The binder covers a surface where short strands and loops meet a few helices, mixing nonpolar side chains with charged ones. The target is a helix-turn-helix domain protein from an unclassified Caudoviricetes phage, and the binder is a nanobody.

Target sequence: MIVFVIKHLSEEKGLSRYKLAKLAGISKPYLILLEDNKRMNPTLHVLESIANVLNVNVKKLFYSELDVEELREEMYRRIEVLGLDSKEVYEISQIIDLLLNVEGTFK

Starting nanobody: QVQLVESGGGLVQAEGSLRLSCLVSGDLFSESSLGWYRQAPGKQREFVARINPEGKARYADSVRGRFTISKDNSKKTLYLQMGSLQPEDTAVYYCRLKTEDSYWGQGTQVTVSS

Predicted starting complex, target first:
């Protein structure tokens, strides 16, 4: 659903995984999961920390496979099949929140 | 500049098979999410399948088990193998390359006769 492009950016900048994780204040195992697209729920704060070390806007760290309208459609489908309180509905609502916060105005 | 060209559509009998191809120009292929969408007459475009850069596929419920998405990074080509086709699968099929932006092909017509 979300695809992280952190590995590509760190290689462009010449930063090792160790150095990026240390400077961003996260563990190296956690960074590896993000780079391999195996952790899908980082907080905006974690993403901002990584973006700051890489000197890029946070929205450059990832993209969504679905736009916001497609994500809303999928969320409604999951509610119908799995119920409002399901983990799968919560996960997609968090993705929508992330995309909207990144698209929000920061100066 | 990214261009996407679909091919492989046509007329097929119910229970038949087709393989769609989408050739992608430019350098975005291997790092993008790639997908197939379709639009039947009088209906909104709907998701069919997508494959992420790591090769993980996702399918619409209506096609799961009948369709297979795949890609070949060296040929910059996305595929959709469609099996057990039904008249309800009749639509124009579009390939999509998605990163921050979306890029779409022109579409290829698939018609399934009963």
């Amino acid at each position: 659903m979300i695809v992280f492009v952190i590995k590509h950016l760190s290689e462009e900048k010449g930063l090792s995984r160790y150095k990026l994780a240390k400077l961003a204040g996260i563990s190296k195992p956690y960074l590896i999961l993000l780079e391999d697209n195996k952790r899908m729920n980082p907080t905006l704060h974690v993403l901002e920390s990584i973006a700051n070390v890489l000197n890029v806007n946070v929205k450059k760290l990832f993209y969504s496979e679905l736009d916001v309208e497609e994500l809303r459609e999928e969320m409604y489908r999951r509610i119908e099949v799995l119920g409002l309180d399901s983990k799968e509905v919560y996960e997609i609502s968090q993705i929508i929140d992330l995309l909207l916060n990144v698209e929000g105005t920061f100066k | 500049q990214v261009q996407l060209v679909e091919s492989g559509g046509g007329l097929v009998q119910a229970e038949g098979s087709l393989r769609l191809s989408c050739l992608v120009s430019g350098d975005l292929f291997s790092e993008s999410s790639l997908g197939w969408y379709r639009q039947a007459p009088g209906k909104q475009r709907e998701f069919v399948a997508r494959i992420n850069p790591e090769g993980k596929a996702r399918y619409a419920d209506s096609v799961r088990g009948r369709f297979t998405i795949s890609k070949d990074n060296s040929k910059k080509t996305l595929y959709l193998q469609m099996g057990s086709l039904q008249p309800e699968d009749t639509a124009v099929y579009y390939c999509r390359l998605k990163t921050e932006d979306s890029y779409w092909g022109q579409g290829t017509q698939v018609t399934v006769s009963s």

Every structure and outcome here is computed, and none has been checked by experiment. Numbering is sequential along each chain and follows no antibody scheme. Each candidate is made from, and compared with, the best design so far, called the reference. All replacements are in the nanobody.

Candidate 1 is N52D+K98R+T99Y. N52 in CDR2 grazes target E65. In CDR3, K98 rests on target E65 and hydrogen-bonds to the S64 backbone, while T99 lies against target Y63. Predicted affinity is far lower. No reliable binding pose emerges, so the loss can't be traced to one replacement.

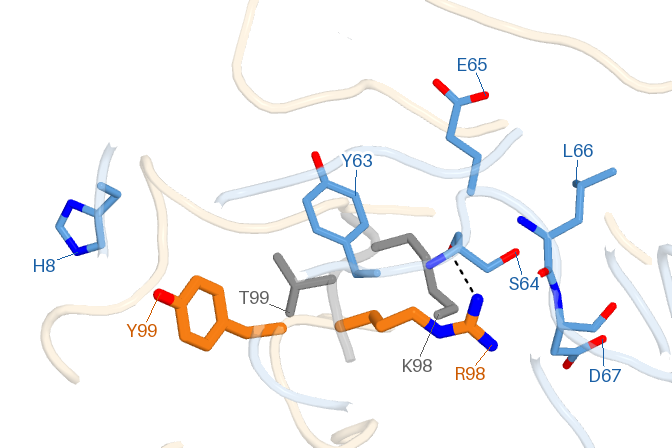
K98R and T99Y near target Y63, S64 and E65, with old side chains gray, new ones orange and target residues blue. Here and below, any dashes link polar atoms that lie close in one sampled model; the discussion ignores those that don't recur across predictions.

Candidate 2, N52D+P53M+K98Y, revisits two of those positions and replaces the CDR2 proline lying against target V3. Again predicted affinity falls sharply, with no dependable pose. Both candidates put an aspartate near acidic target E65 and remove binder K98, and either change could be responsible.

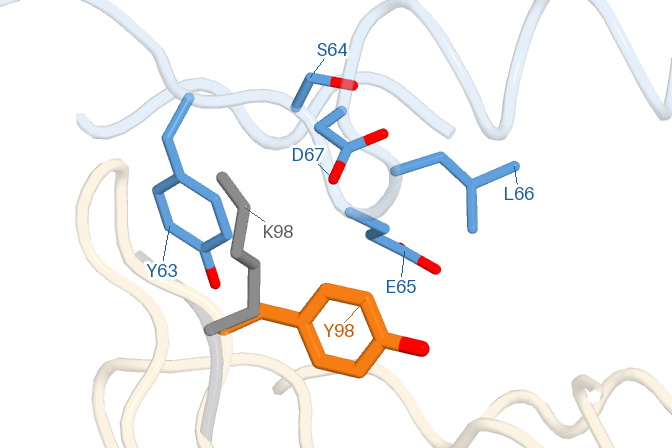
K98Y laid onto the reference pose, beside target Y63 through D67.

Candidate 3 is E100P, at a CDR3 glutamate that only brushes target K59, K60 and Y63. Predicted affinity is lower. Proline settles against target K60 and Y63, but the pose shifts. Binder K98 and D101 gain salt bridges to target D67 and K60, while binder R50 and R96 lose theirs to E65 and E70. The losses may outweigh the gains.

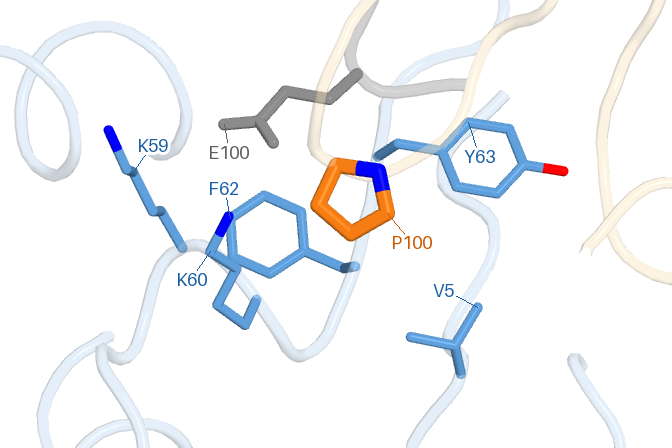
E100P with target V5, K59, K60, F62 and Y63.

Candidate 4, E54Y, replaces a CDR2 glutamate that touches and hydrogen-bonds to target N37. The result is much lower predicted affinity, and the nanobody can't be placed with confidence. A bulky ring may fit this polar edge poorly.

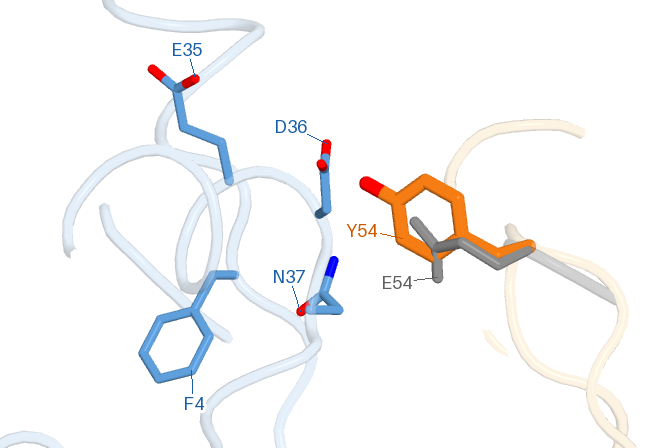
E54Y laid onto the reference pose, near target F4, E35, D36 and N37.

Candidate 5 is S33T in CDR1, where serine contacts target E65 and makes a backbone hydrogen bond to Y63. Predicted affinity is higher. Threonine keeps both interactions and adds another hydrogen bond to target Y63, perhaps because its branched side chain orients the hydroxyl better. S33T is carried forward.

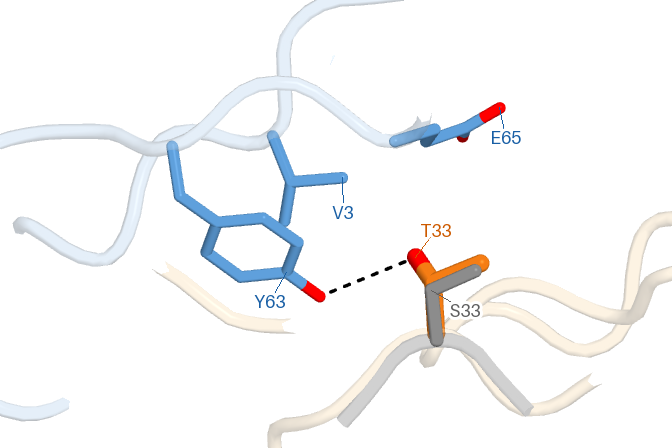
S33T with target V3, Y63 and E65.

Candidate 6, T33S+R50N+E100D, restores that serine, shortens the loosely contacting E100, and replaces a CDR2 arginine that pairs with target E65 and leans on L66. It comes out lower in predicted affinity. The extra bond to target Y63 disappears, N50 offers target E65 a hydrogen bond in place of a salt bridge, and D100 only skims target F62 and Y63. The first two changes are plausible costs, though neither is tested alone here.

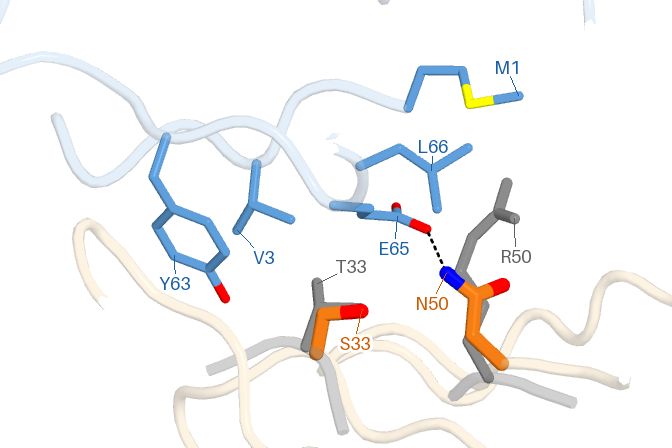
T33S and R50N near target Y63, E65 and L66.

Candidate 7 is E54R. In the current reference, this glutamate only grazes target D36 and N37. Predicted affinity rises, making this the new reference. Arginine has just marginal contact with target F4, E35, D36 and N37, so direct contacts don't explain the gain. A positive charge may simply suit the neighborhood of two target acids.

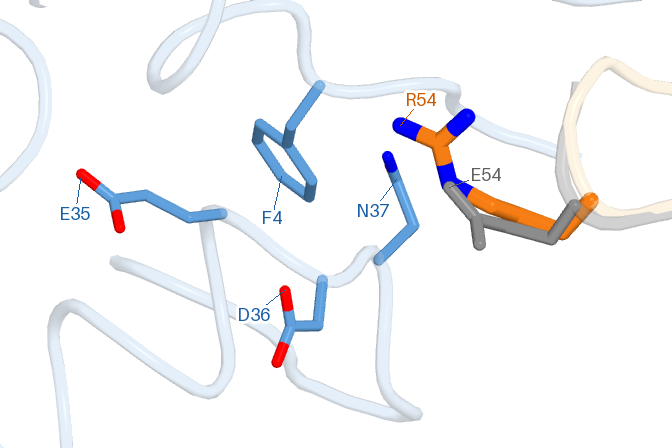
E54R beside target F4, E35, D36 and N37.

Candidate 8 tries E100P with T33 and R54 in place, the glutamate still brushing target K59, K60 and Y63. Predicted affinity drops. Proline contacts target V5, K60 and Y63, and binder E31 and K98 gain packing. However, binder R50 switches from target E65 to E70, R96 loses its bridge to target E70, and K98 loses packing against target D67. The rearranged charge pairs may cost more than the new packing returns.

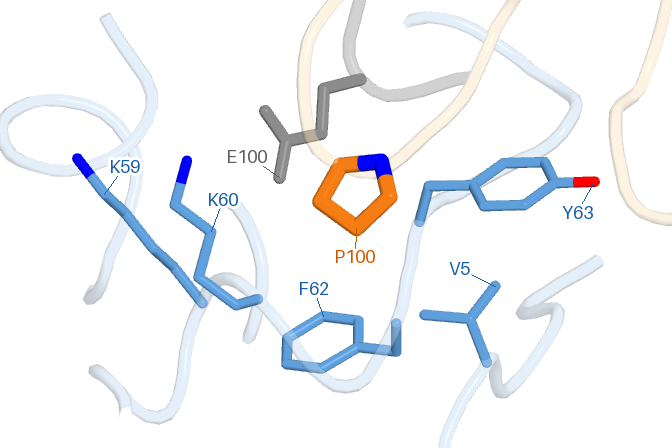
E100P among target V5, K60 and Y63.

Candidate 9 is L28W+P53Y+E100P. L28 in CDR1 has no consistent target contact, P53 rests on target V3, and E100 is as before. Predicted affinity is higher, and all three replacements join the reference. W28 reaches target V5 and H8, Y53 stays on V3, and P100 fits against V5, K60 and Y63. Binder E31 also gains a hydrogen bond to target H8, while R50 again switches to target E70. Since proline alone lowers predicted affinity, the gain presumably needs one or both aromatics, perhaps by widening the covered nonpolar patch.

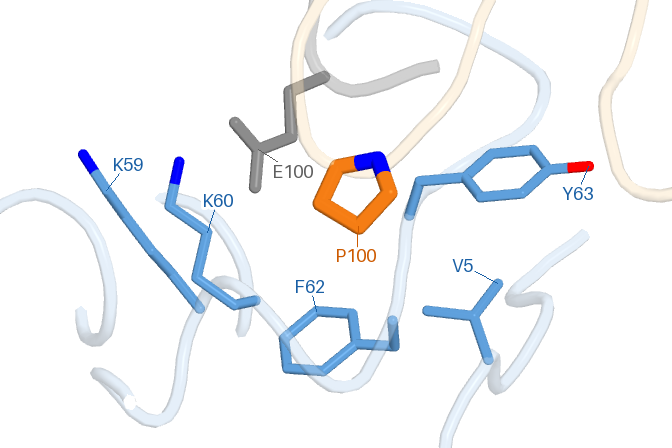
The E100P replacement in this combination, with target V5, K60 and Y63.

Candidate 10 is W28I+T33N+D101Q. W28 covers target V5 and H8, T33 hydrogen-bonds to target Y63, and D101 in CDR3 forms a salt bridge with target K60. A large fall in predicted affinity follows, leaving no trustworthy pose. Disturbing three attachment points together may be too much, but their shares can't be separated.

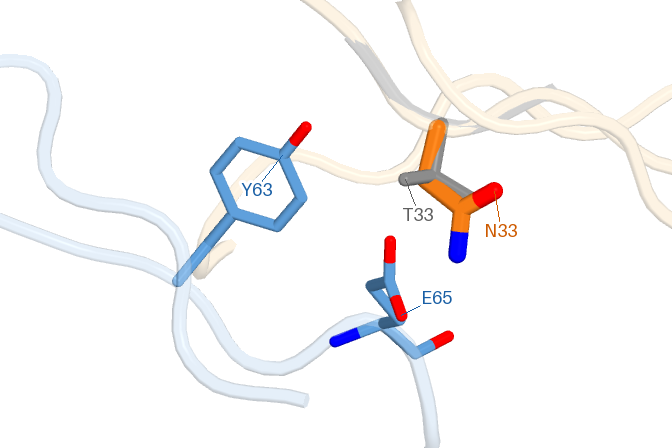
T33N laid onto the reference pose, with target Y63 and E65.

Candidate 11, S32A, removes the hydroxyl from a CDR1 serine at the fringe of target Y63. Predicted affinity is essentially unchanged. Alanine makes the same faint contact, suggesting that the hydroxyl contributes little. The reference keeps serine.

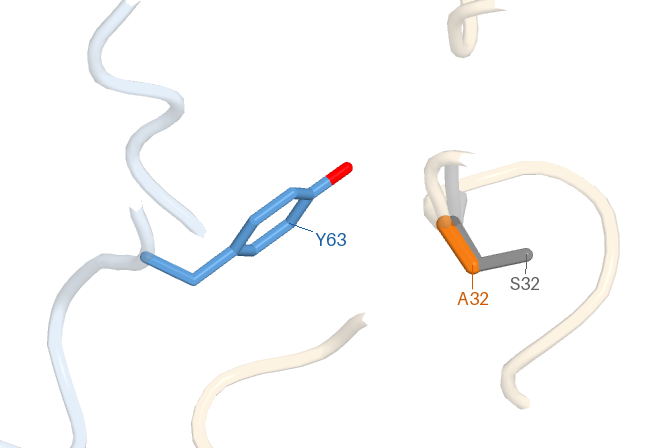
S32A next to target Y63.

Candidate 12 is W28T, replacing the ring that lies over target V5 and H8. This lowers predicted affinity. Threonine makes no lasting contact, binder E31 loses its hydrogen bond to target H8, and binder R50 comes off target L66. This single replacement supports a role for tryptophan, probably because it spans a gap that smaller side chains can't.

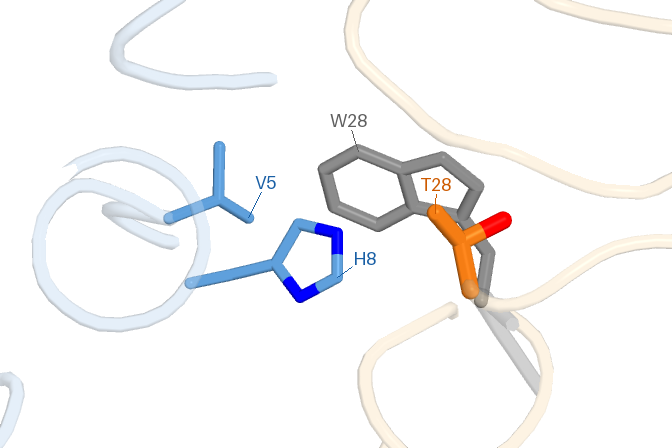
W28T with target V5 and H8.

Candidate 13, P100Y, changes the proline nestled against target V5, K60 and Y63. Predicted affinity goes down. Tyrosine keeps only the K60 contact, the salt bridges from binder K98 and D101 break, and binder D27 ends up near the like-charged target E12. Proline's compact, rigid ring may hold CDR3 in a shape that serves its neighbors.

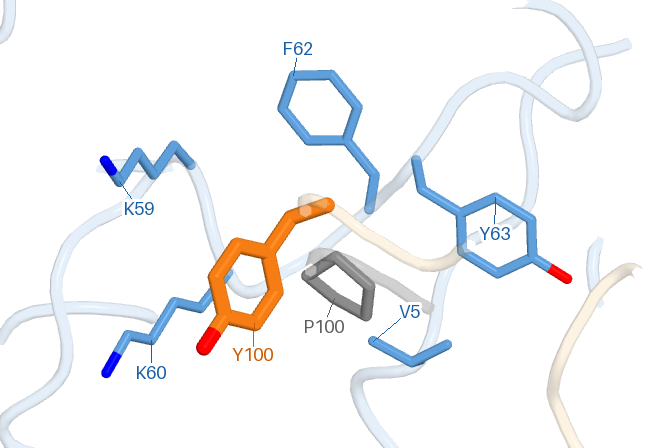
P100Y near target V5, K60 and Y63.

Candidate 14 is T33Y+Y53L+K98Y. T33 bonds to target Y63, Y53 covers target V3, and K98 lies along target Y63 and E65 while bonding to the S64 backbone and pairing with D67. Predicted affinity is lower than the reference's. Both new tyrosines contact target Y63 and E65, but threonine's extra hydrogen bond and lysine's polar links are gone. L53 leaves target V3, and binder Y37 and R50 release target E70. Aromatic packing seems a poor substitute for these interactions.

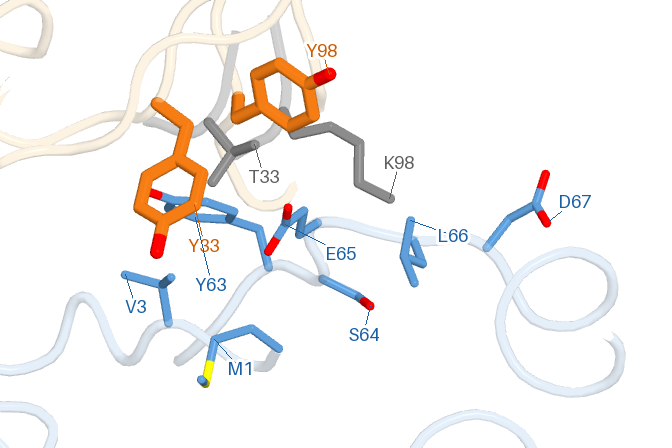
K98Y and T33Y with target V3 and Y63 through D67.

Candidate 15 is R58T, at a CDR2 position with no stable target contact. Predicted affinity stays about level. Threonine doesn't engage the target either, which likely explains the indifference, and R58 is retained.

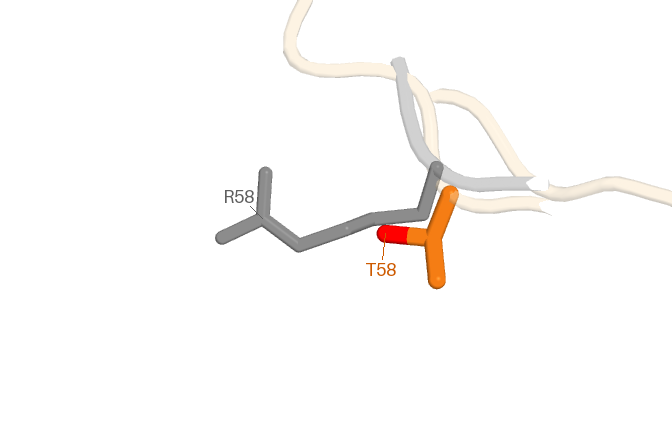
R58T, with no target residue close enough to draw.

Candidate 16 is R50S+N52G+T99M. R50 leans on target L66 and pairs with E70, N52 hydrogen-bonds to target E65, and T99 now only skims target Y63. Predicted affinity is far lower. S50 and G52 scarcely reach target L66 and E65, and M99 remains peripheral. Losing the CDR2 salt bridge and hydrogen bond is the likeliest cause, though no replacement is isolated.

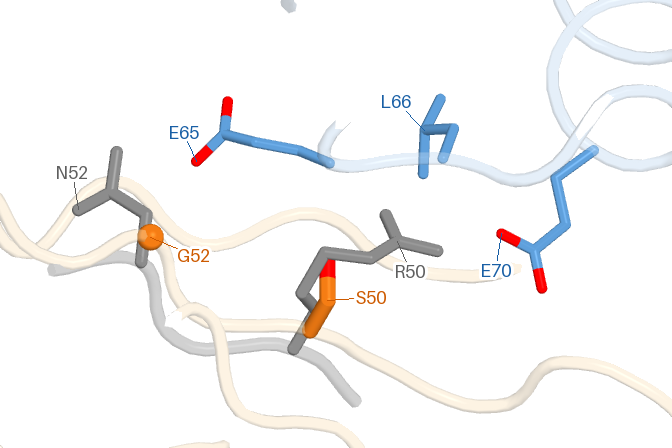
R50S and N52G near target E65, L66 and E70.

The best design overall is candidate 9, which carries L28W+S33T+P53Y+E54R+E100P. Its predicted affinity is far higher than the starting nanobody's, and its interface is modelled with moderate confidence.

Final sequence: QVQLVESGGGLVQAEGSLRLSCLVSGDWFSESTLGWYRQAPGKQREFVARINYRGKARYADSVRGRFTISKDNSKKTLYLQMGSLQPEDTAVYYCRLKTPDSYWGQGTQVTVSS

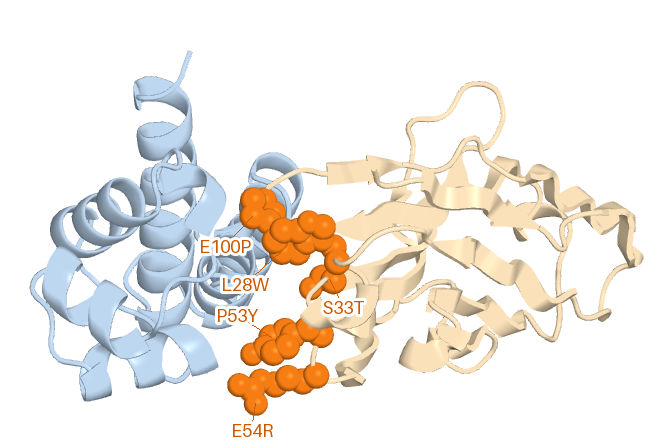
The final complex, with the target pale blue, the binder pale orange and side chains that differ from the start as orange spheres.

The predictions favor a binder that grips the target stretch from Y63 to E70 with well-placed polar groups. Target Y63 is central, taking backbone hydrogen bonds from binder E31 and T33 and a further bond from that threonine. The target's acids pair with binder cations and hydrogen-bond donors: E65 with N52, D67 with R96 and K98, and E70 with R50 and framework Y37. Binder D101 answers target K60. At binder position 54, arginine, which ends up bonding to the target D36 backbone, is preferred to glutamate or tyrosine.

Around that core, the predictions favor tryptophan at binder position 28, over target V5 and H8. It is accompanied by Y53 on target V3, whose separate contribution is untested, and by P100, which is favored only in the design carrying both aromatics. Binder positions 32 and 58 tolerate the replacements tried. The changes to avoid, as modelled, are a small residue at 28, tyrosine at 54 or 100, and combinations that strip the polar contacts from 33, 50, 52, 98 or 101.